# Shaping a nanobody against a Flavobacteriales SRPBCC protein

A phenylalanine on one helix of this target, an SRPBCC family protein from Flavobacteriales, nestles against three framework residues of the starting nanobody.

Target sequence: MATIKSETVKIDKPLNEVFDFLRDLNNLEKLMPHDRIDNWESTAEECRFTIKGLAGIGMEKTGEDERGKIRMTSKGKNPFDFVLDVDMNEVEGGTEAQLIFDGKMNPFMKAMVDKPLKNFFNHLASQLKSQVE

Starting nanobody: QVQLQESGGGLEQPGGSLRLSCATSGVTIDDVNVGWYRQAPGKQRELVATFLKGDFILYADFVEGRFTISRDNAKNTVYLQMNGLRPEDTAVYYCHAEEPDKSRRKNYDYWGQGTQVTVSS

The two are predicted to dock like this:
Amino acid sequence: MATIKSETVKIDKPLNEVFDFLRDLNNLEKLMPHDRIDNWESTAEECRFTIKGLAGIGMEKTGEDERGKIRMTSKGKNPFDFVLDVDMNEVEGGTEAQLIFDGKMNPFMKAMVDKPLKNFFNHLASQLKSQVE
Amino acid sequence: QVQLQESGGGLEQPGGSLRLSCATSGVTIDDVNVGWYRQAPGKQRELVATFLKGDFILYADFVEGRFTISRDNAKNTVYLQMNGLRPEDTAVYYCHAEEPDKSRRKNYDYWGQGTQVTVSS
Repeated sequence: MATIKSETVKIDKPLNEVFDFLRDLNNLEKLMPHDRIDNWESTAEECRFTIKGLAGIGMEKTGEDERGKIRMTSKGKNPFDFVLDVDMNEVEGGTEAQLIFDGKMNPFMKAMVDKPLKNFFNHLASQLKSQVE
Repeated sequence: QVQLQESGGGLEQPGGSLRLSCATSGVTIDDVNVGWYRQAPGKQRELVATFLKGDFILYADFVEGRFTISRDNAKNTVYLQMNGLRPEDTAVYYCHAEEPDKSRRKNYDYWGQGTQVTVSS
């Protein structure tokens, strides 16, 4: 198992606004690096897309906690099973958010994908800040 | 009982080619992560190429397009076509299989005995 965490971002909005944005998985499309993905499909509860040249990725929302957590879990055909959490905490002046990815992969695979995945999740976190503010 | 048997290693010149085979039994190769790893003397074992779930393939960066993994489900056999061989490719090459439900975080993985690939300098 491999855990990869984005940088924590500070969003100058209340937690409930960040949470409400994230609980609708259609909004995740707005966070994506669109030059690197294709074939986006979503509902409020699930999404699927293709990472160009690599893999189809599908996931569904499997938990939400209004106190600051959205959980997404791999669904359908994926290269590996995973859980993606967005953790949100109230802070003075806004909300801190961090993406936390847990993928079921052996240490050899983790060593290969760790940096690209961290860069990807950092992009998503940065876009979350931009989109909600 | 899962068994993995590698073959096809040998001695080659730089720029040469080899095709490794991994005959499997006790597992359906379409149901598992199955692929090739290597270990040079004094180095840690490292991934070369592997099939993942959903027919996805992962290659190490050092492969640089020179190697191609493939499989024949009817023969339960996985292959590694190695082209453009270099002296740094000298290593024992191992076939490896892991069942997603059993081995992702534990020692439930299966290794072959290995086949030596030697590329002269």

Numbering runs sequentially along each chain, not by an antibody scheme. That phenylalanine is target Phe108, and its nanobody partners are Tyr37, Arg45 and Trp111. Each round makes one swap in the reference, the best design so far. All structures and binding outcomes here are computed, and none is measured.

Round 1. E98F, in CDR3, sharply decreases predicted affinity. The glutamate lies against target Asn106 and hydrogen-bonds to it. A phenyl ring cannot make that bond, which may be why the variant has no reliable binding pose.

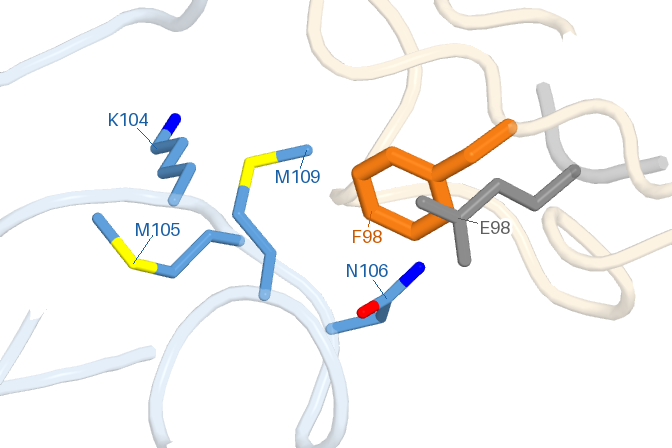
E98F, with the old side chain in gray, the new one in orange, and target Lys104, Met105, Asn106 and Met109 in blue. Throughout, dashed lines are the polar contacts of just the one model drawn; the text goes by what most predictions agree on, which may be fewer bonds.

Round 2. With D55P in CDR2, predicted affinity decreases. The aspartate only grazes target Lys77, and proline makes no lasting contact. So small a difference explains little, though proline may restrict the loop's shape.

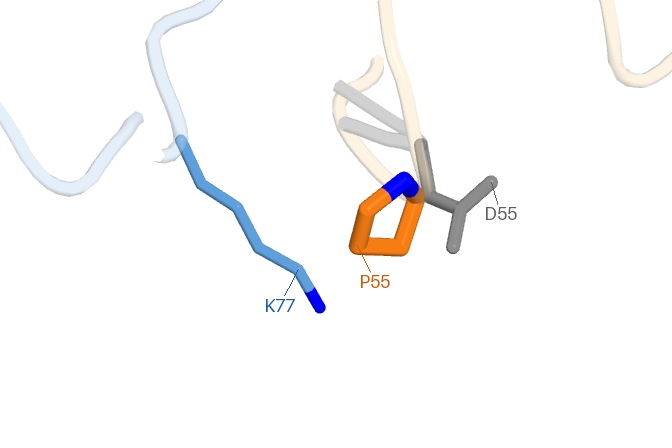
D55P beside target Lys77.

Round 3. F56L, also in CDR2, brings a large decrease in predicted affinity. The original ring rests on target Ala55, Asn78 and Pro79. Leucine is hydrophobic too, but probably covers this surface less well, and no convincing complex emerges.

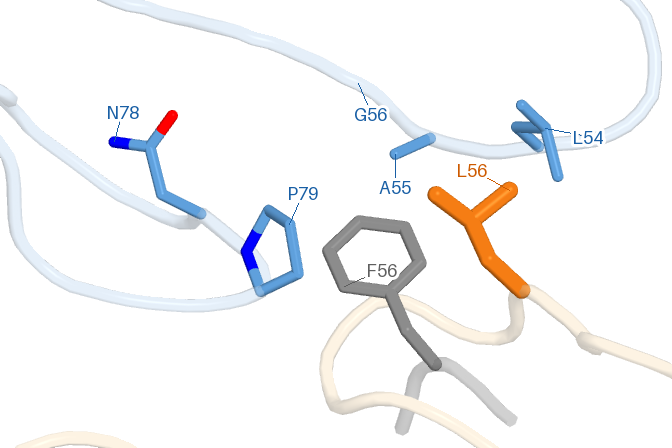
F56L near target Ala55, Asn78 and Pro79.

Round 4. F56H puts a different ring there, and predicted affinity decreases steeply. The nanobody's placement becomes uncertain. Histidine is smaller and more polar than phenylalanine, suggesting that the target's alanine and proline need hydrophobic cover as well as a flat shape.

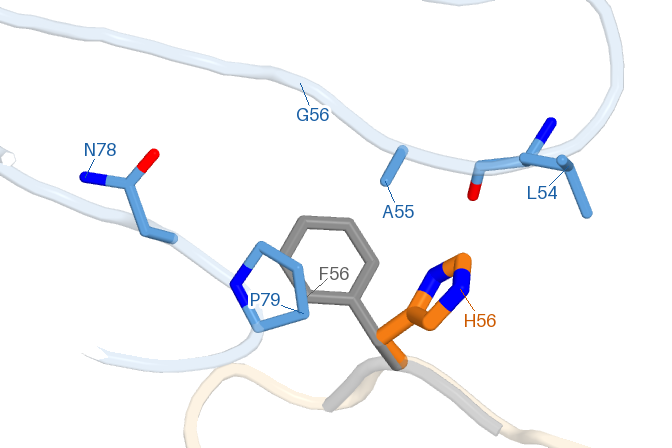
F56H, overlaid on the earlier design's pose, with target Ala55, Asn78 and Pro79.

Round 5. After L58W in CDR2, predicted affinity decreases greatly. Leucine fits against Met109 and Met112 on the target helix. Tryptophan may be too bulky for that space, although there is no dependable pose to confirm it.

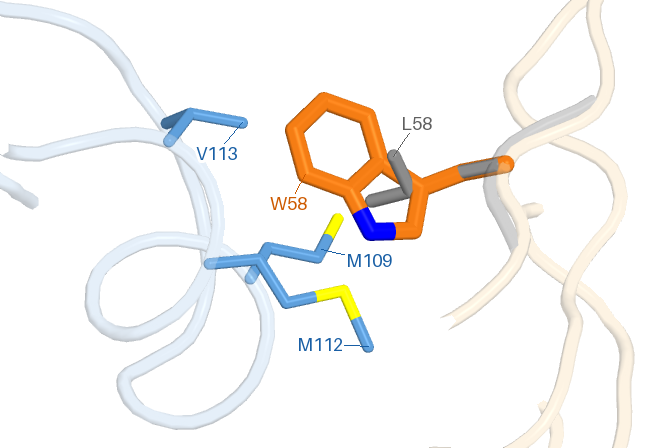
L58W, placed on the earlier design's pose, with target Met109, Met112 and Val113.

Round 6. E98T returns to CDR3, and the decrease in predicted affinity is large. The complex is poorly defined. Threonine can form hydrogen bonds, but it is probably too short to reach target Asn106 as glutamate does.

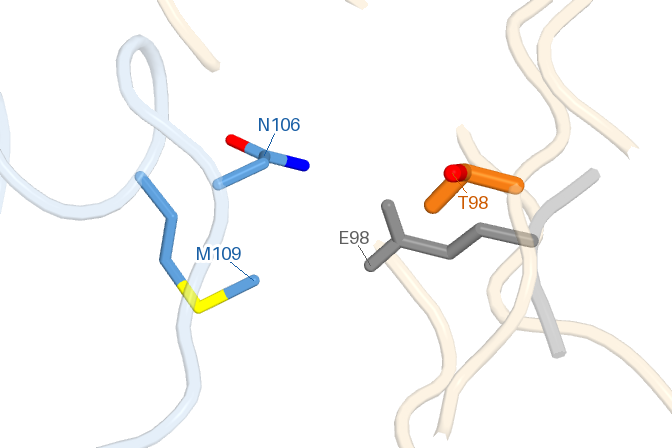
E98T with target Asn106 and Met109.

Round 7. N33Y, in CDR1, increases predicted affinity. Asparagine hardly reaches target Met109, whereas tyrosine lies against it and hydrogen-bonds to the backbone of target Lys104. A ring with a polar tip seems to serve both partners, outweighing the loss of nanobody Leu58's contact with that methionine. This design becomes the reference.

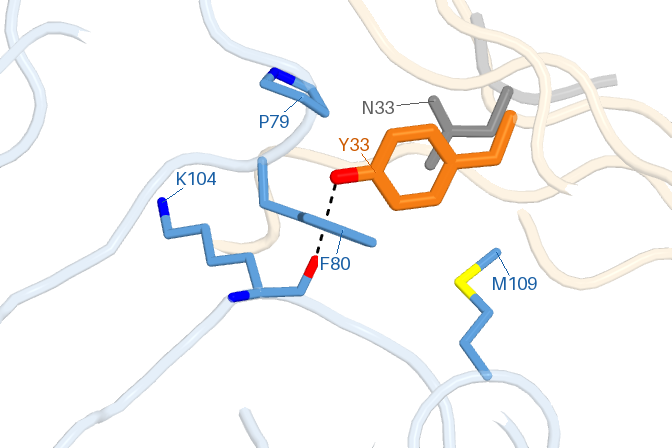
N33Y among target Pro79, Phe80, Lys104 and Met109.

Round 8. Y33W enlarges that ring, and predicted affinity decreases. Tryptophan touches target Phe80, Met105 and Met109 but gives up the hydrogen bond to the target backbone. The extra hydrophobic contact apparently does not repay that loss.

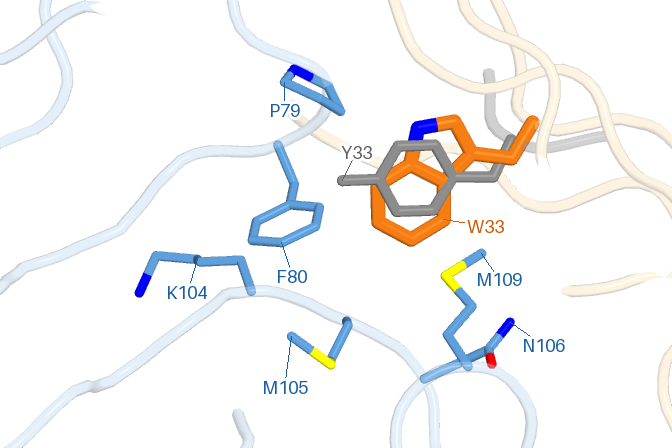
Y33W with target Phe80, Lys104, Met105 and Met109.

Round 9. The CDR2 swap L52E sharply decreases predicted affinity. Leucine bridges target Pro79 and Met109, both nonpolar. Burying a charge between them is likely to be costly, and the variant cannot be placed with confidence.

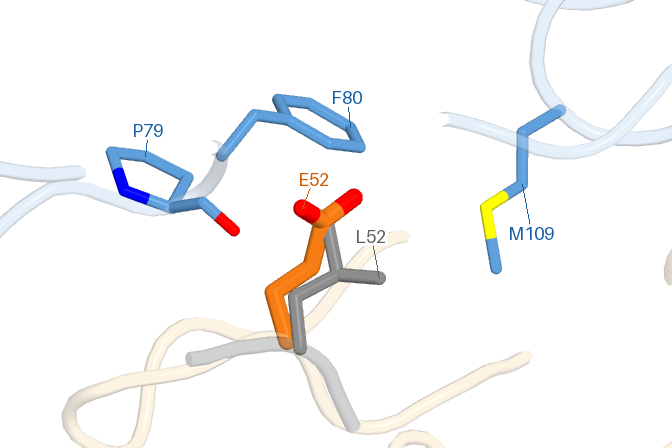
L52E, superimposed on the earlier design's pose, with target Pro79, Phe80 and Met109.

Round 10. With L52I, predicted affinity decreases. Isoleucine keeps both of leucine's partners and adds target Phe80. Nanobody Tyr33 also reaches that phenylalanine, and nanobody Leu58 regains target Met109. These contacts do not explain the result, though branching closer to the backbone may make the fit less comfortable.

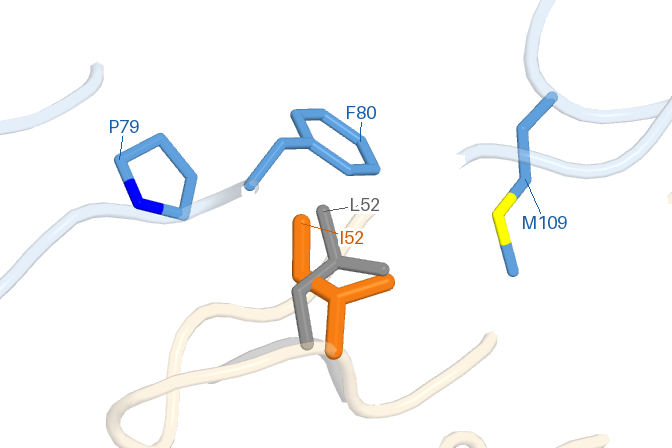
L52I beside target Pro79, Phe80 and Met109.

Round 11. Y33T produces a large decrease in predicted affinity. Threonine only brushes target Met109 and loses the bond to target Lys104, presumably for lack of reach. Nanobody Arg104 picks up a backbone hydrogen bond with that lysine, which evidently does not compensate.

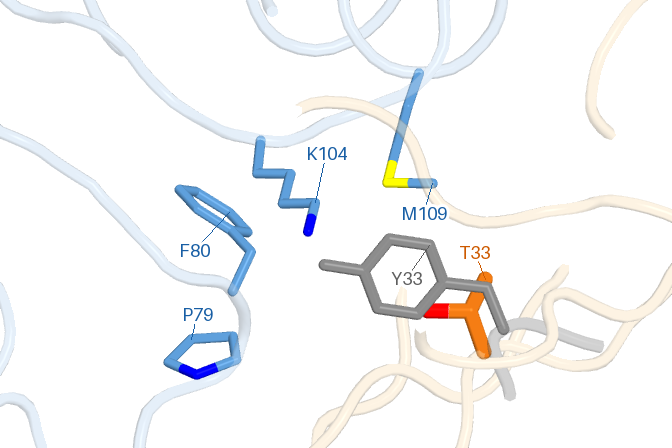
Y33T with target Pro79, Phe80, Lys104 and Met109.

Round 12. When CDR2 takes K53S, predicted affinity decreases. Serine retains the contact and backbone-to-backbone hydrogen bond with target Pro79, but loses lysine's salt bridge to target Asp81. Nanobody Tyr33 also loses its hydrogen bond, so both losses may contribute.

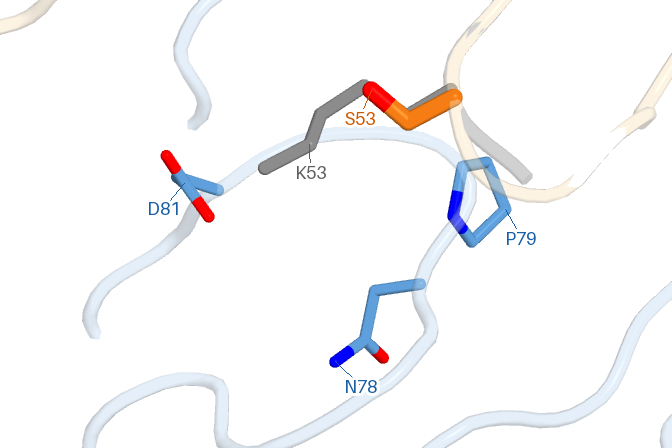
K53S near target Asn78, Pro79 and Asp81.

Round 13. P100S changes CDR3, and predicted affinity increases. Proline skims target Lys104, and serine only skims that residue and target Asp81. The clearer gains lie elsewhere: nanobody Tyr33 now presses against target Phe80 and Lys104, while nanobody Lys102 meets target Met1. Removing proline's backbone constraint may let these residues settle into place. The reference now carries N33Y+P100S.

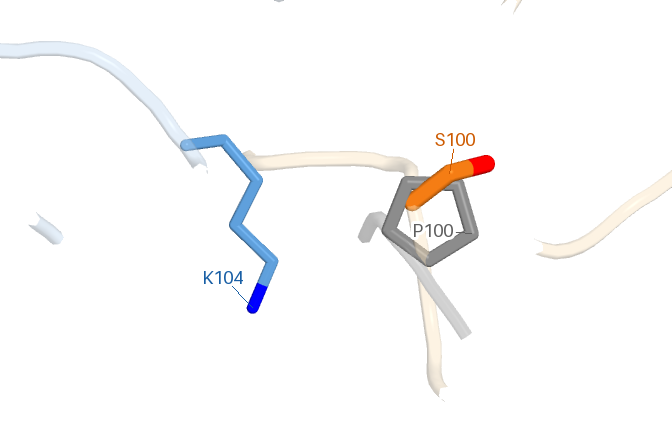
P100S beside target Lys104.

Round 14. K53H decreases predicted affinity. Histidine holds on to target Pro79 and adds target Phe80, but the salt bridge to target Asp81 disappears, as does nanobody Lys102's backbone hydrogen bond with that aspartate. Like serine, mostly neutral histidine seems a poor substitute for a long, positive side chain.

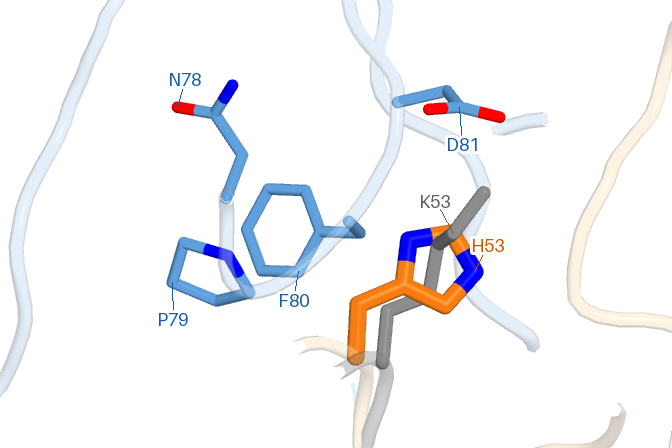
K53H with target Asn78, Pro79, Phe80 and Asp81.

Round 15. F56L is repeated on the current reference, and predicted affinity decreases. Here phenylalanine spans target Ala55, Lys77, Asn78 and Pro79, while leucine reaches only the alanine and proline. Nanobody Lys53 gains a contact with target Phe80, but the narrower coverage appears to matter more.

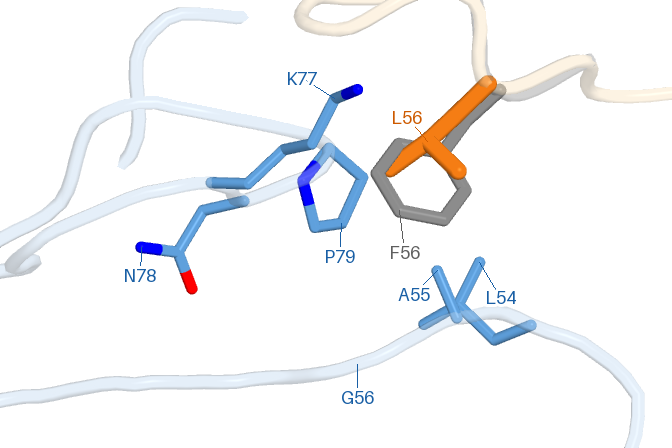
F56L with target Ala55, Lys77, Asn78 and Pro79.

The best design overall is N33Y+P100S, with a confidently modelled interface and a large increase in predicted affinity over the start.

Final nanobody: QVQLQESGGGLEQPGGSLRLSCATSGVTIDDVYVGWYRQAPGKQRELVATFLKGDFILYADFVEGRFTISRDNAKNTVYLQMNGLRPEDTAVYYCHAEESDKSRRKNYDYWGQGTQVTVSS

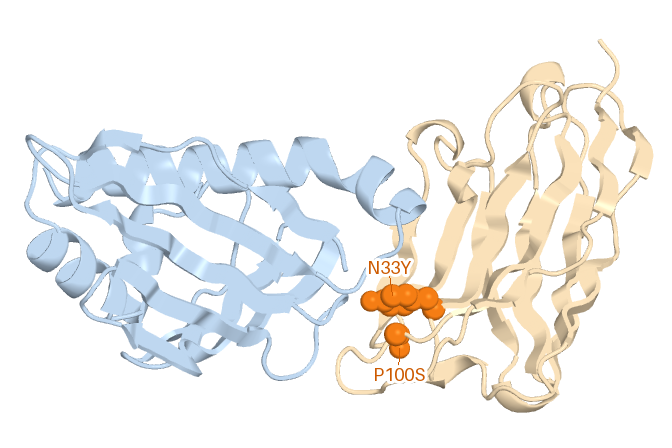
The final complex, with the target in pale blue, the nanobody in pale orange and the side chains of N33Y+P100S as orange spheres.

What does this target want from a binder? The predictions favor closely fitted hydrophobic side chains, supported by a few polar links. On the nanobody, position 33 does best with tyrosine, which touches target Phe80 and Met109 while bonding to the backbone of target Lys104. Position 56 prefers a broad, nonpolar ring over target Ala55 and Pro79, and positions 52 and 58 prefer leucine against target Met109.

The favored polar links run from nanobody Lys53 to target Asp81 and from nanobody Glu98 to target Asn106. At position 100, serine is preferred to proline, probably for its effect on the loop. The framework residues around target Phe108 and Met112 also carry the modelled interface, though no swap tests them.

The predictions argue against a negative charge or isoleucine at 52, proline at 55, tryptophan at 33 or 58, smaller side chains at 33 or 56, and giving up the polar links at 53 and 98.